The target is the HTH luxR-type domain of the transcriptional activator VanR from Vibrio anguillarum.

Target sequence: DAKPRAVLTAREVQCLAWAAEGKSAWEIATIINTSERTVKFHFSNACKKLGATNRYQAITKAILGG

Starting minibinder sequence: SSPPARRIRRLLNEIIRLAEELARKNGVSFEEGLKAAAKKYPAVGRMLDEIAKIYDENVDNMSPEMQALLDEAERMADIVEEALQ

A model of the two together, with the target as the first chain:
């Protein structure tokens, strides 16, 4: 039974996109002009929404599911 | 509840208490109180840093309680970040 895909916020998508480019959380924070803690929250919530256990899996699920 | 969830709840409750105190004192919304608390108390940012670290360290094993708190923690962090820019 496939659950409907949870909706990622624009910031969550943005953070995953930069992570897919190999950027670290602090690099992403610099790129999008926020704090490293906020990027970590975006990754954690993206992982929760996608059922992923790490950001690499979250990136993969976002690409394949979307 | 798990120890990480209890620590997250304690930290969130303290941030909320400070935000509610300033919201009540200033006659403003919780969101405005939170912005004021973040500016007045450096500890608010430090507590959010700790919460973010706990989630980051436990992303592969988030308890149901941690999952339930995460949306609110994320929203509070966004509000605080906007206030501090």
């Amino acid at each position: 039974d496939a659950k409907p895909r949870a909706v990622l916020t624009a910031r969550e998508v943005q953070c995953l996109a930069w992570a897919a480019e190999g950027k670290s959380a602090w690099e992403i924070a610099t790129i999008i002009n926020t704090s490293e803690r906020t990027v970590k929250f975006h990754f954690s919530n993206a992982c929760k929404k996608l059922g992923a256990t790490n950001r690499y899996q979250a990136i993969t699920k976002a690409i394949l599911g979307g | 509840s798990s120890p990480p969830a209890r620590r997250i709840r304690r930290l969130l409750n303290e941030i909320i208490r400070l935000a509610e105190e300033l919201a009540r004192k200033n006659g403003v919304s919780f969101e405005e109180g939170l912005k004021a608390a973040a500016k007045k108390y450096p500890a608010v940012g430090r507590m959010l840093d700790e919460i973010a670290k706990i989630y980051d360290e436990n992303v592969d094993n988030m308890s149901p309680e941690m999952q339930a708190l995460l949306d609110e923690a994320e929203r509070m962090a966004d509000i605080v970040e906007e206030a501090l820019q």

All structures and binding outcomes here are computed predictions; none has been measured.

## Mutant 1: G45→S and A73→G

With G45→S in binder helix 3 and A73→G in helix 4, the design ranks far higher than the start. It becomes the incumbent, the best design so far and the base for further edits. Binder position 45 only grazes the target's R37, before and after, while G73 gives up most of alanine's packing against target F41. Farther along, binder E81 gains a hydrogen bond to target T34. These small changes do not explain so large a gain.

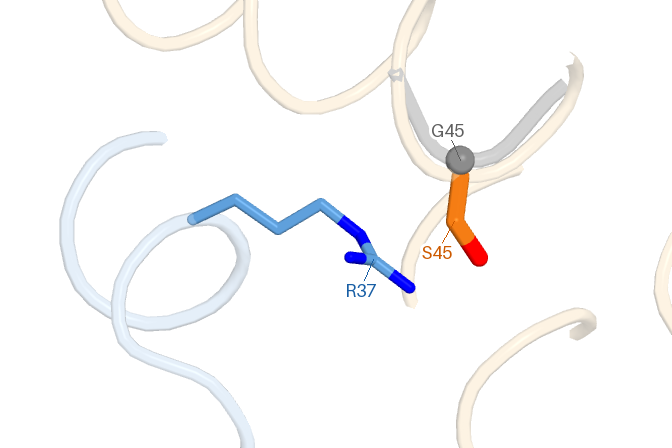
G45→S near target R37, with the old side chain in gray, the new one in orange and the target's residues in blue. The close-ups each come from a single predicted structure, whose polar contacts are dashed; the text follows the consensus of the predictions, so the two can differ.

## Mutant 2: Y55→S and E74→L

Y55→S in helix 3 and E74→L in helix 4 make predicted binding far weaker. In the incumbent, Y55 rests against target F41 and S44, and E74 hydrogen-bonds to target H42 and N45. The mutant has no reliable placement on the target, perhaps because serine cannot replace a ring and leucine's side chain cannot hydrogen-bond.

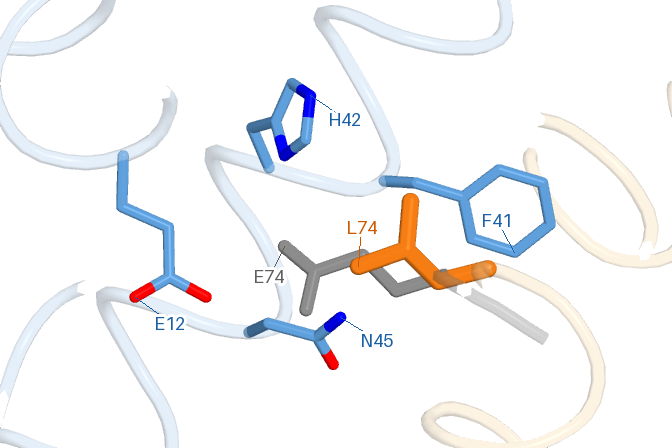
E74→L among target E12, F41, H42 and N45.

## Mutant 3: Y55→W and D56→W

The adjacent helix 3 edits Y55→W and D56→W rank far below the incumbent. The original residues lie against the target, Y55 at F41 and S44, and D56 at K40. The new contacts are too uncertain to interpret, but neighboring tryptophans add considerable bulk, and a negative charge beside the lysine is gone.

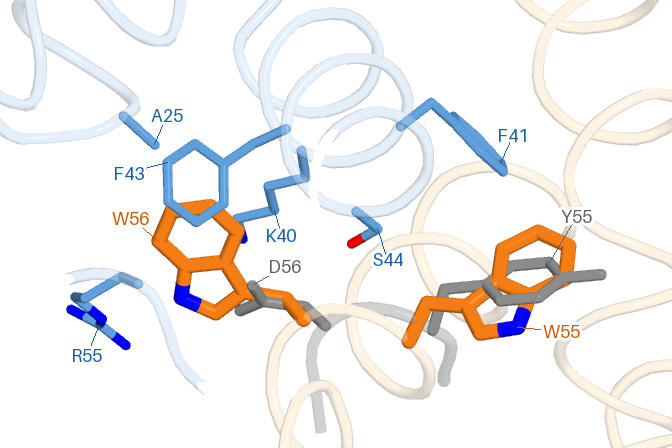
Y55→W and D56→W with target K40, F41, F43, S44 and R55.

## Mutant 4: Y55→M and E81→D

Combining Y55→M with E81→D, near the end of helix 4, gives a design that ranks far worse. Methionine only brushes target F41 and S44, where tyrosine packs. D81 keeps hydrogen bonds to target T34 and S35 and the salt bridge to R37, so the missing ring is the likelier cause, although binder D49 and M62 also lose packing.

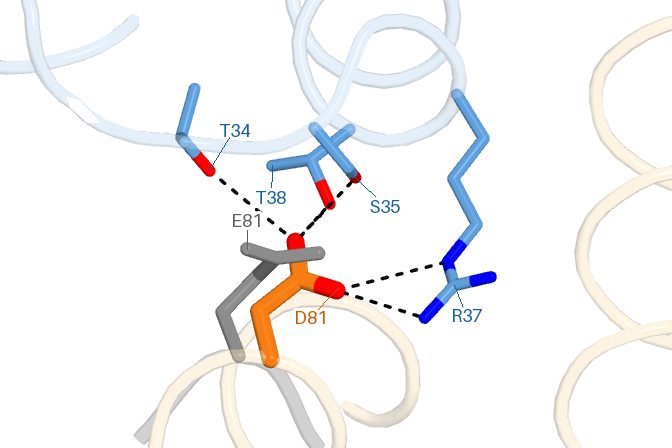
E81→D beside target T34, S35, R37 and T38.

## Mutant 5: A77→I and Q85→T

Predicted binding is far weaker with A77→I in helix 4 and Q85→T at the binder's C terminus. A77 sits against target F41, whereas Q85 hardly reaches target N33. No dependable bound structure emerges. A branched isoleucine may simply be too large for the space that alanine occupies.

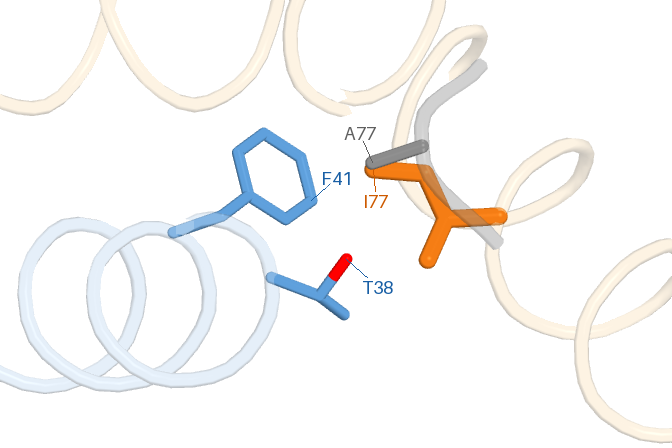
A77→I next to target T38 and F41.

## Mutant 6: D56→Q and D78→N

D56→Q in helix 3 and D78→N in helix 4 exchange acids for amides, and the mutant ranks far lower. In the incumbent, D56 meets target K40, and D78 skims target T38 and H42. Losing negative charge near a basic surface could matter, but the mutant's placement is too doubtful to confirm this.

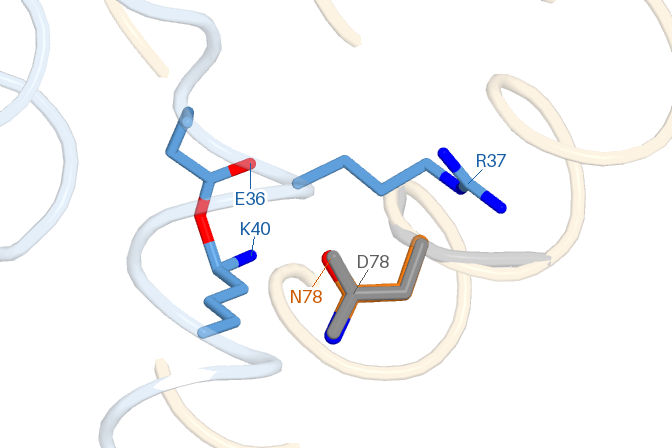
D78→N with target E36, R37 and K40, the old binder superimposed on the new pose.

## Mutant 7: D56→E and E81→D

D56→E and E81→D make predicted binding stronger, and both pass into the new incumbent. The longer E56 still packs against target K40 and now forms a salt bridge with it. The shorter D81 retains its links to target T34, S35 and R37, and hydrogen-bonds to T38 where glutamate only packs.

Both charges are unchanged, which suggests that reach matters. E81→D also appears in mutant 4, but neither edit is tested alone, so the credit belongs to the pair.

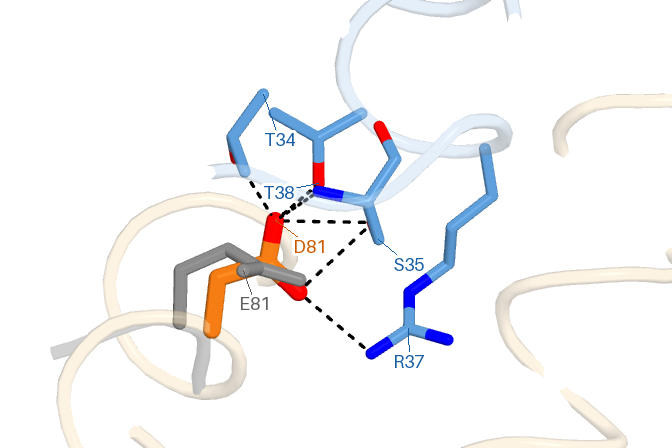
E81→D with target T34, S35, R37 and T38 around it.

## Mutant 8: E74→T and D78→I

The helix 4 pair E74→T and D78→I ranks slightly higher and is carried forward. T74 keeps contact with target F41 and a hydrogen bond to N45, without placing a negative charge near target E12. In exchange, both edited positions lose hydrogen bonds to target H42, and binder D71 loses its bonds to target N45 and K48. Relief of charge repulsion may narrowly outweigh these losses.

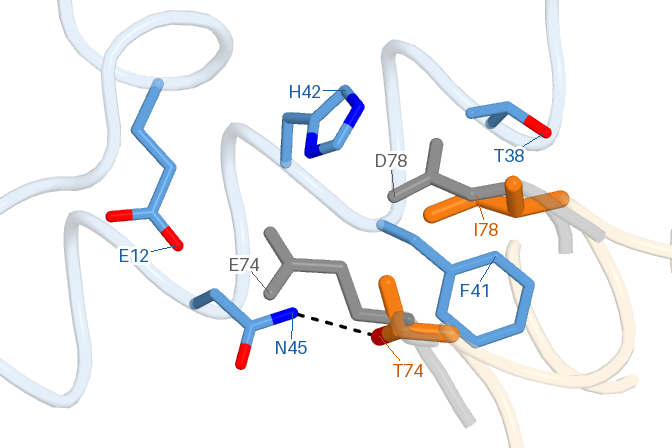
E74→T and D78→I opposite target E12, T38, F41, H42 and N45.

## Mutant 9: A52→F and T74→Y

With A52→F in helix 3 and T74→Y in helix 4, the design ranks far worse. The incumbent's A52 nestles among target R37, K40 and F41, and T74 also touches F41. The mutant cannot be placed with confidence, plausibly because aromatic rings here hold the helices away from the target.

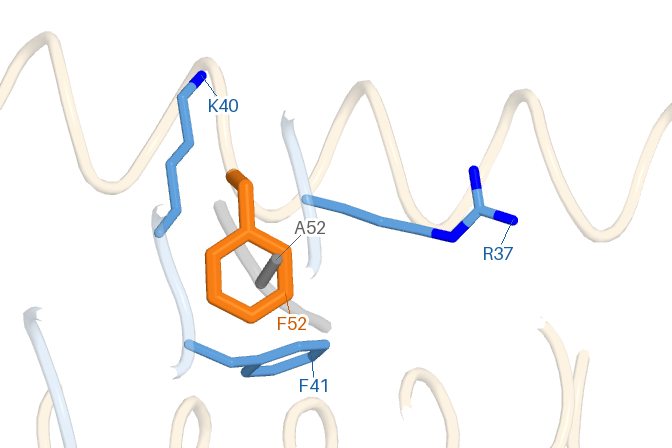
A52→F amid target R37, K40 and F41.

## Mutant 10: D49→Y and M62→S

D49→Y in helix 3 and M62→S in the following loop leave predicted binding far weaker. Tyrosine cannot reproduce the salt bridge from D49 to target R37, and serine offers less surface than M62 does to target S44. Either loss could contribute, though the modelled complex is unreliable.

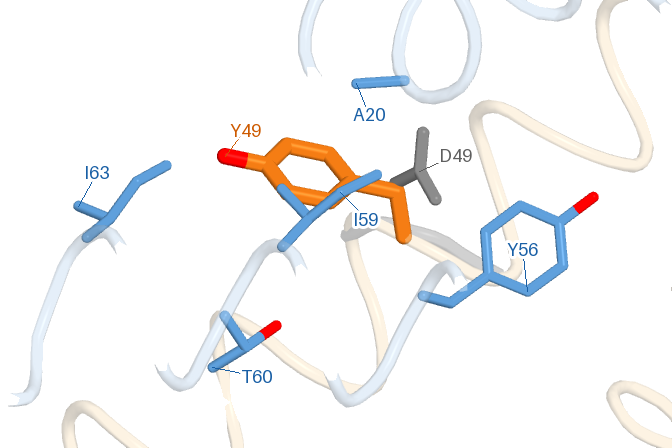
D49→Y with target A20, Y56, I59, T60 and I63, the old binder overlaid on the new pose.

## Mutant 11: Y55→L and Q67→W

The mutant carrying Y55→L and, early in helix 4, Q67→W ranks lower than the incumbent. Leucine still packs against target F41, and tryptophan against target K48, but the backbone hydrogen bond between Q67 and that lysine disappears. Binder E56 also loses its salt bridge to target K40. New packing by the binder's loop apparently fails to offset these polar losses.

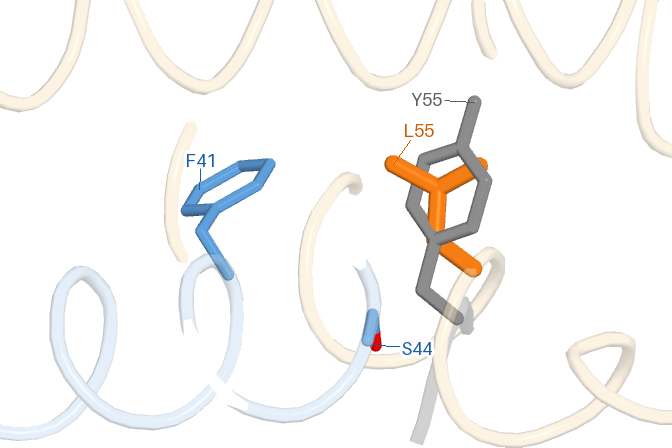
Y55→L beside target F41 and S44.

## Mutant 12: E56→W and L70→E

E56→W in helix 3 and L70→E in helix 4 rank far lower. W56 spreads over target A25, K40, F43 and R55, but forfeits the salt bridges to K40 and R55. E70 gains hydrogen bonds to target S44 and N45 and a salt bridge to K48, while losing leucine's contact with F41. Added contacts need not help: a partly buried charge must shed water, a cost its new partners may not repay.

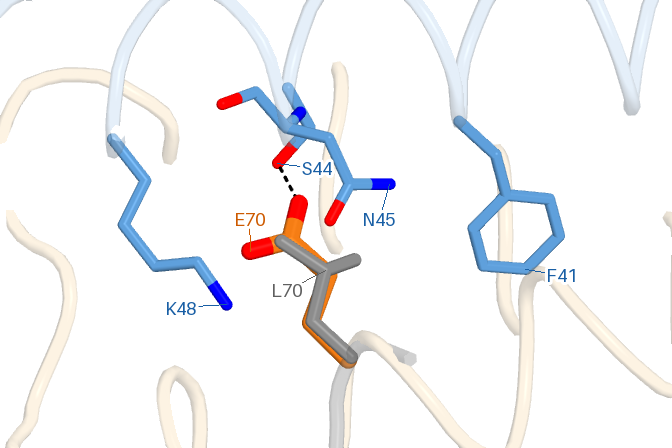
L70→E among target F41, S44, N45 and K48.

## Mutant 13: D71→R and D81→E

Predicted binding is far weaker after D71→R and D81→E, both in helix 4. D71 has only glancing contact with target N45, while D81 bonds to target T34, S35, T38 and R37. The new arrangement is uncertain. Since earlier incumbents accommodate E81, suspicion falls more on the arginine, which may repel target K48.

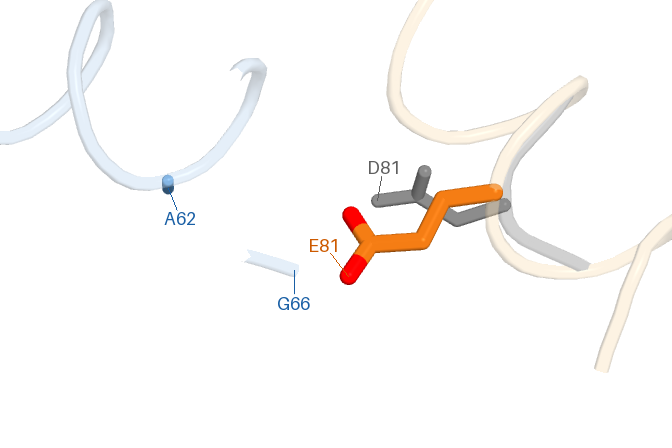
D81→E with target A62 and G66, the old binder superimposed on the new pose.

## Mutant 14: Q67→W and A77→Y

Placing Q67→W and A77→Y in helix 4 yields a mutant that ranks far worse. In the incumbent, Q67 engages target K48 and A77 abuts target F41, whereas the mutant lacks a trustworthy pose. W67 still allows a defined complex in mutant 11, so crowding at position 77 is a reasonable inference, consistent with mutant 5.

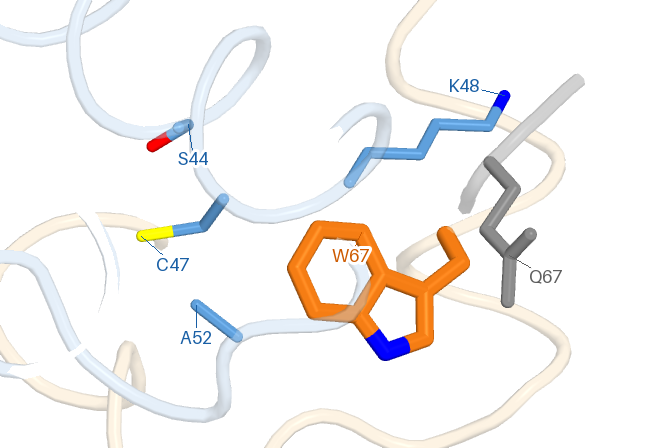
Q67→W near target S44, C47, K48 and A52.

## Mutant 15: Y55→I and T74→E

Y55→I together with T74→E ranks far lower. Isoleucine maintains contact with target F41. E74 recovers its hydrogen bond to target H42 but again brings like charge near E12, and binder Q67 loses its backbone hydrogen bond to target K48. An earlier design with E74 trails the incumbent only slightly, hinting that replacing tyrosine is the costlier edit.

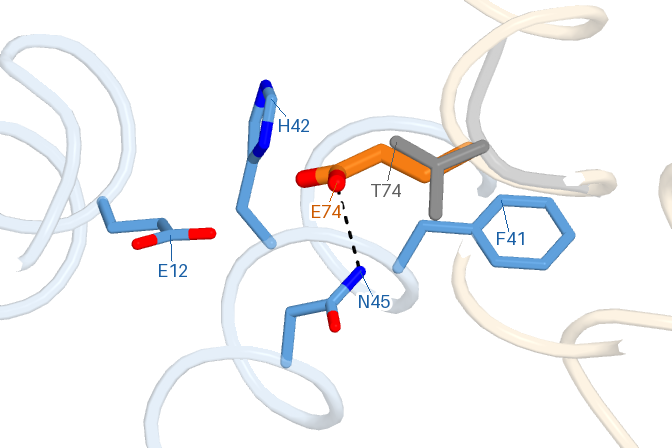
T74→E facing target E12, F41, H42 and N45.

## Mutant 16: M62→L and Q67→E

With M62→L in the loop and Q67→E in helix 4, predicted binding is probably weaker, and the incumbent stays. Unlike M62, which leans on target S44, L62 finds no consistent partner. E67 preserves glutamine's contacts with target K48. Hydrogen bonds gained at target S35 and N33 may partly compensate for the lost packing.

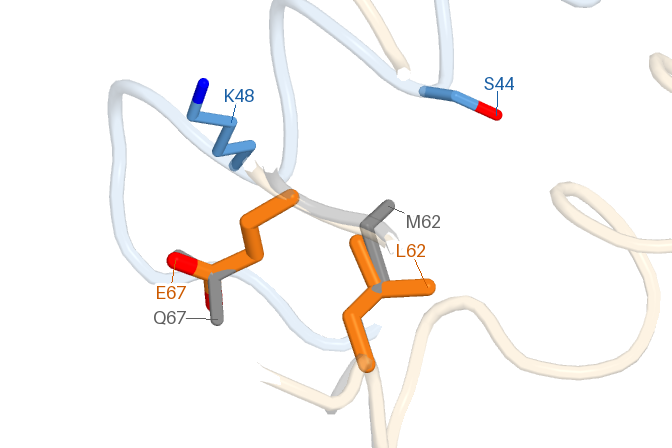
M62→L and Q67→E alongside target S44 and K48.

## Mutant 17: A52→I and D60→Q

A52→I in helix 3 and D60→Q in the loop rank far worse. I52 touches target K40 and F41 but no longer R37, and Q60 keeps little of aspartate's contact with target T53. Binder V59, M62 and Q67 also lose packing, as might happen if extra bulk at position 52 shifts the binder.

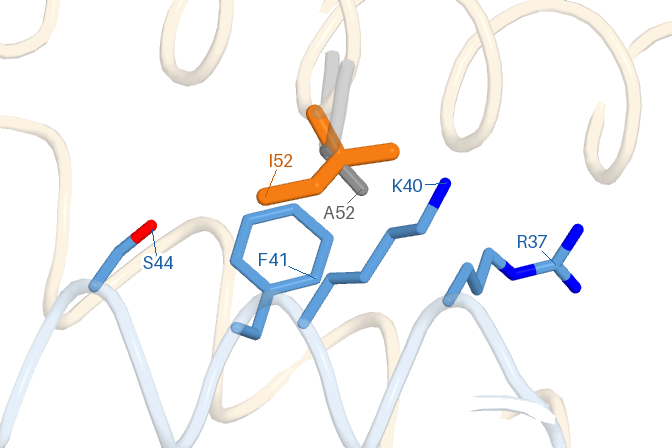
A52→I with target R37, K40, F41 and S44.

## Mutant 18: D60→Y and L70→Q

D60→Y and L70→Q make predicted binding far weaker. In the loop, Y60 still lies against target T53. In helix 4, Q70 hydrogen-bonds to target S44 and N45 but loses leucine's contact with F41. As in mutant 12, polar bonds seem a poor substitute for hydrophobic packing here.

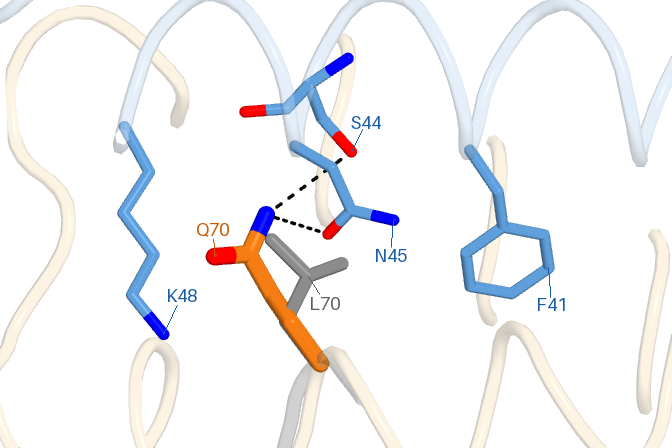
L70→Q opposite target F41, S44, N45 and K48.

## What the target wants

The best design overall is mutant 8, which ranks far higher than the start and carries G45→S, D56→E, A73→G, E74→T, D78→I and E81→D.

Final sequence: SSPPARRIRRLLNEIIRLAEELARKNGVSFEEGLKAAAKKYPAVSRMLDEIAKIYEENVDNMSPEMQALLDEGTRMAIIVDEALQ

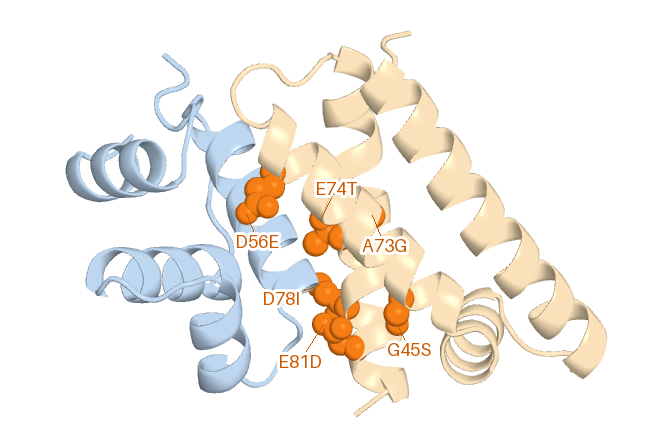
The final complex, with the target in pale blue, the binder in pale orange and side chains that differ from the start as orange spheres.

The predictions favor a binder whose helices 3 and 4 close around target F41, using I51, A52, Y55, L70, T74 and A77. They point to tyrosine at 55, hydrophobic leucine at 70, small alanines at 52 and 77, and, more tentatively, a compact neutral residue at 74, near target E12.

Around this center, the favored side chains are acids within reach of the target's basic residues. Binder D49 pairs with R37, E56 with K40 and R55, and D81 with R37 while hydrogen-bonding to T34, S35 and T38. The binder's V59, D60, M62 and Q67 extend the interface to target C47, T53, S44 and K48, respectively. Binder S45 and G73 arrive together with a large predicted gain and are worth keeping, though the reason is unclear.

The predictions disfavor bulk at binder positions 52 and 77, polar residues at 70, replacement of Y55, and loss of negative charge at 49 or 56. Because every mutant carries a pair of edits, each preference for a single position remains an inference.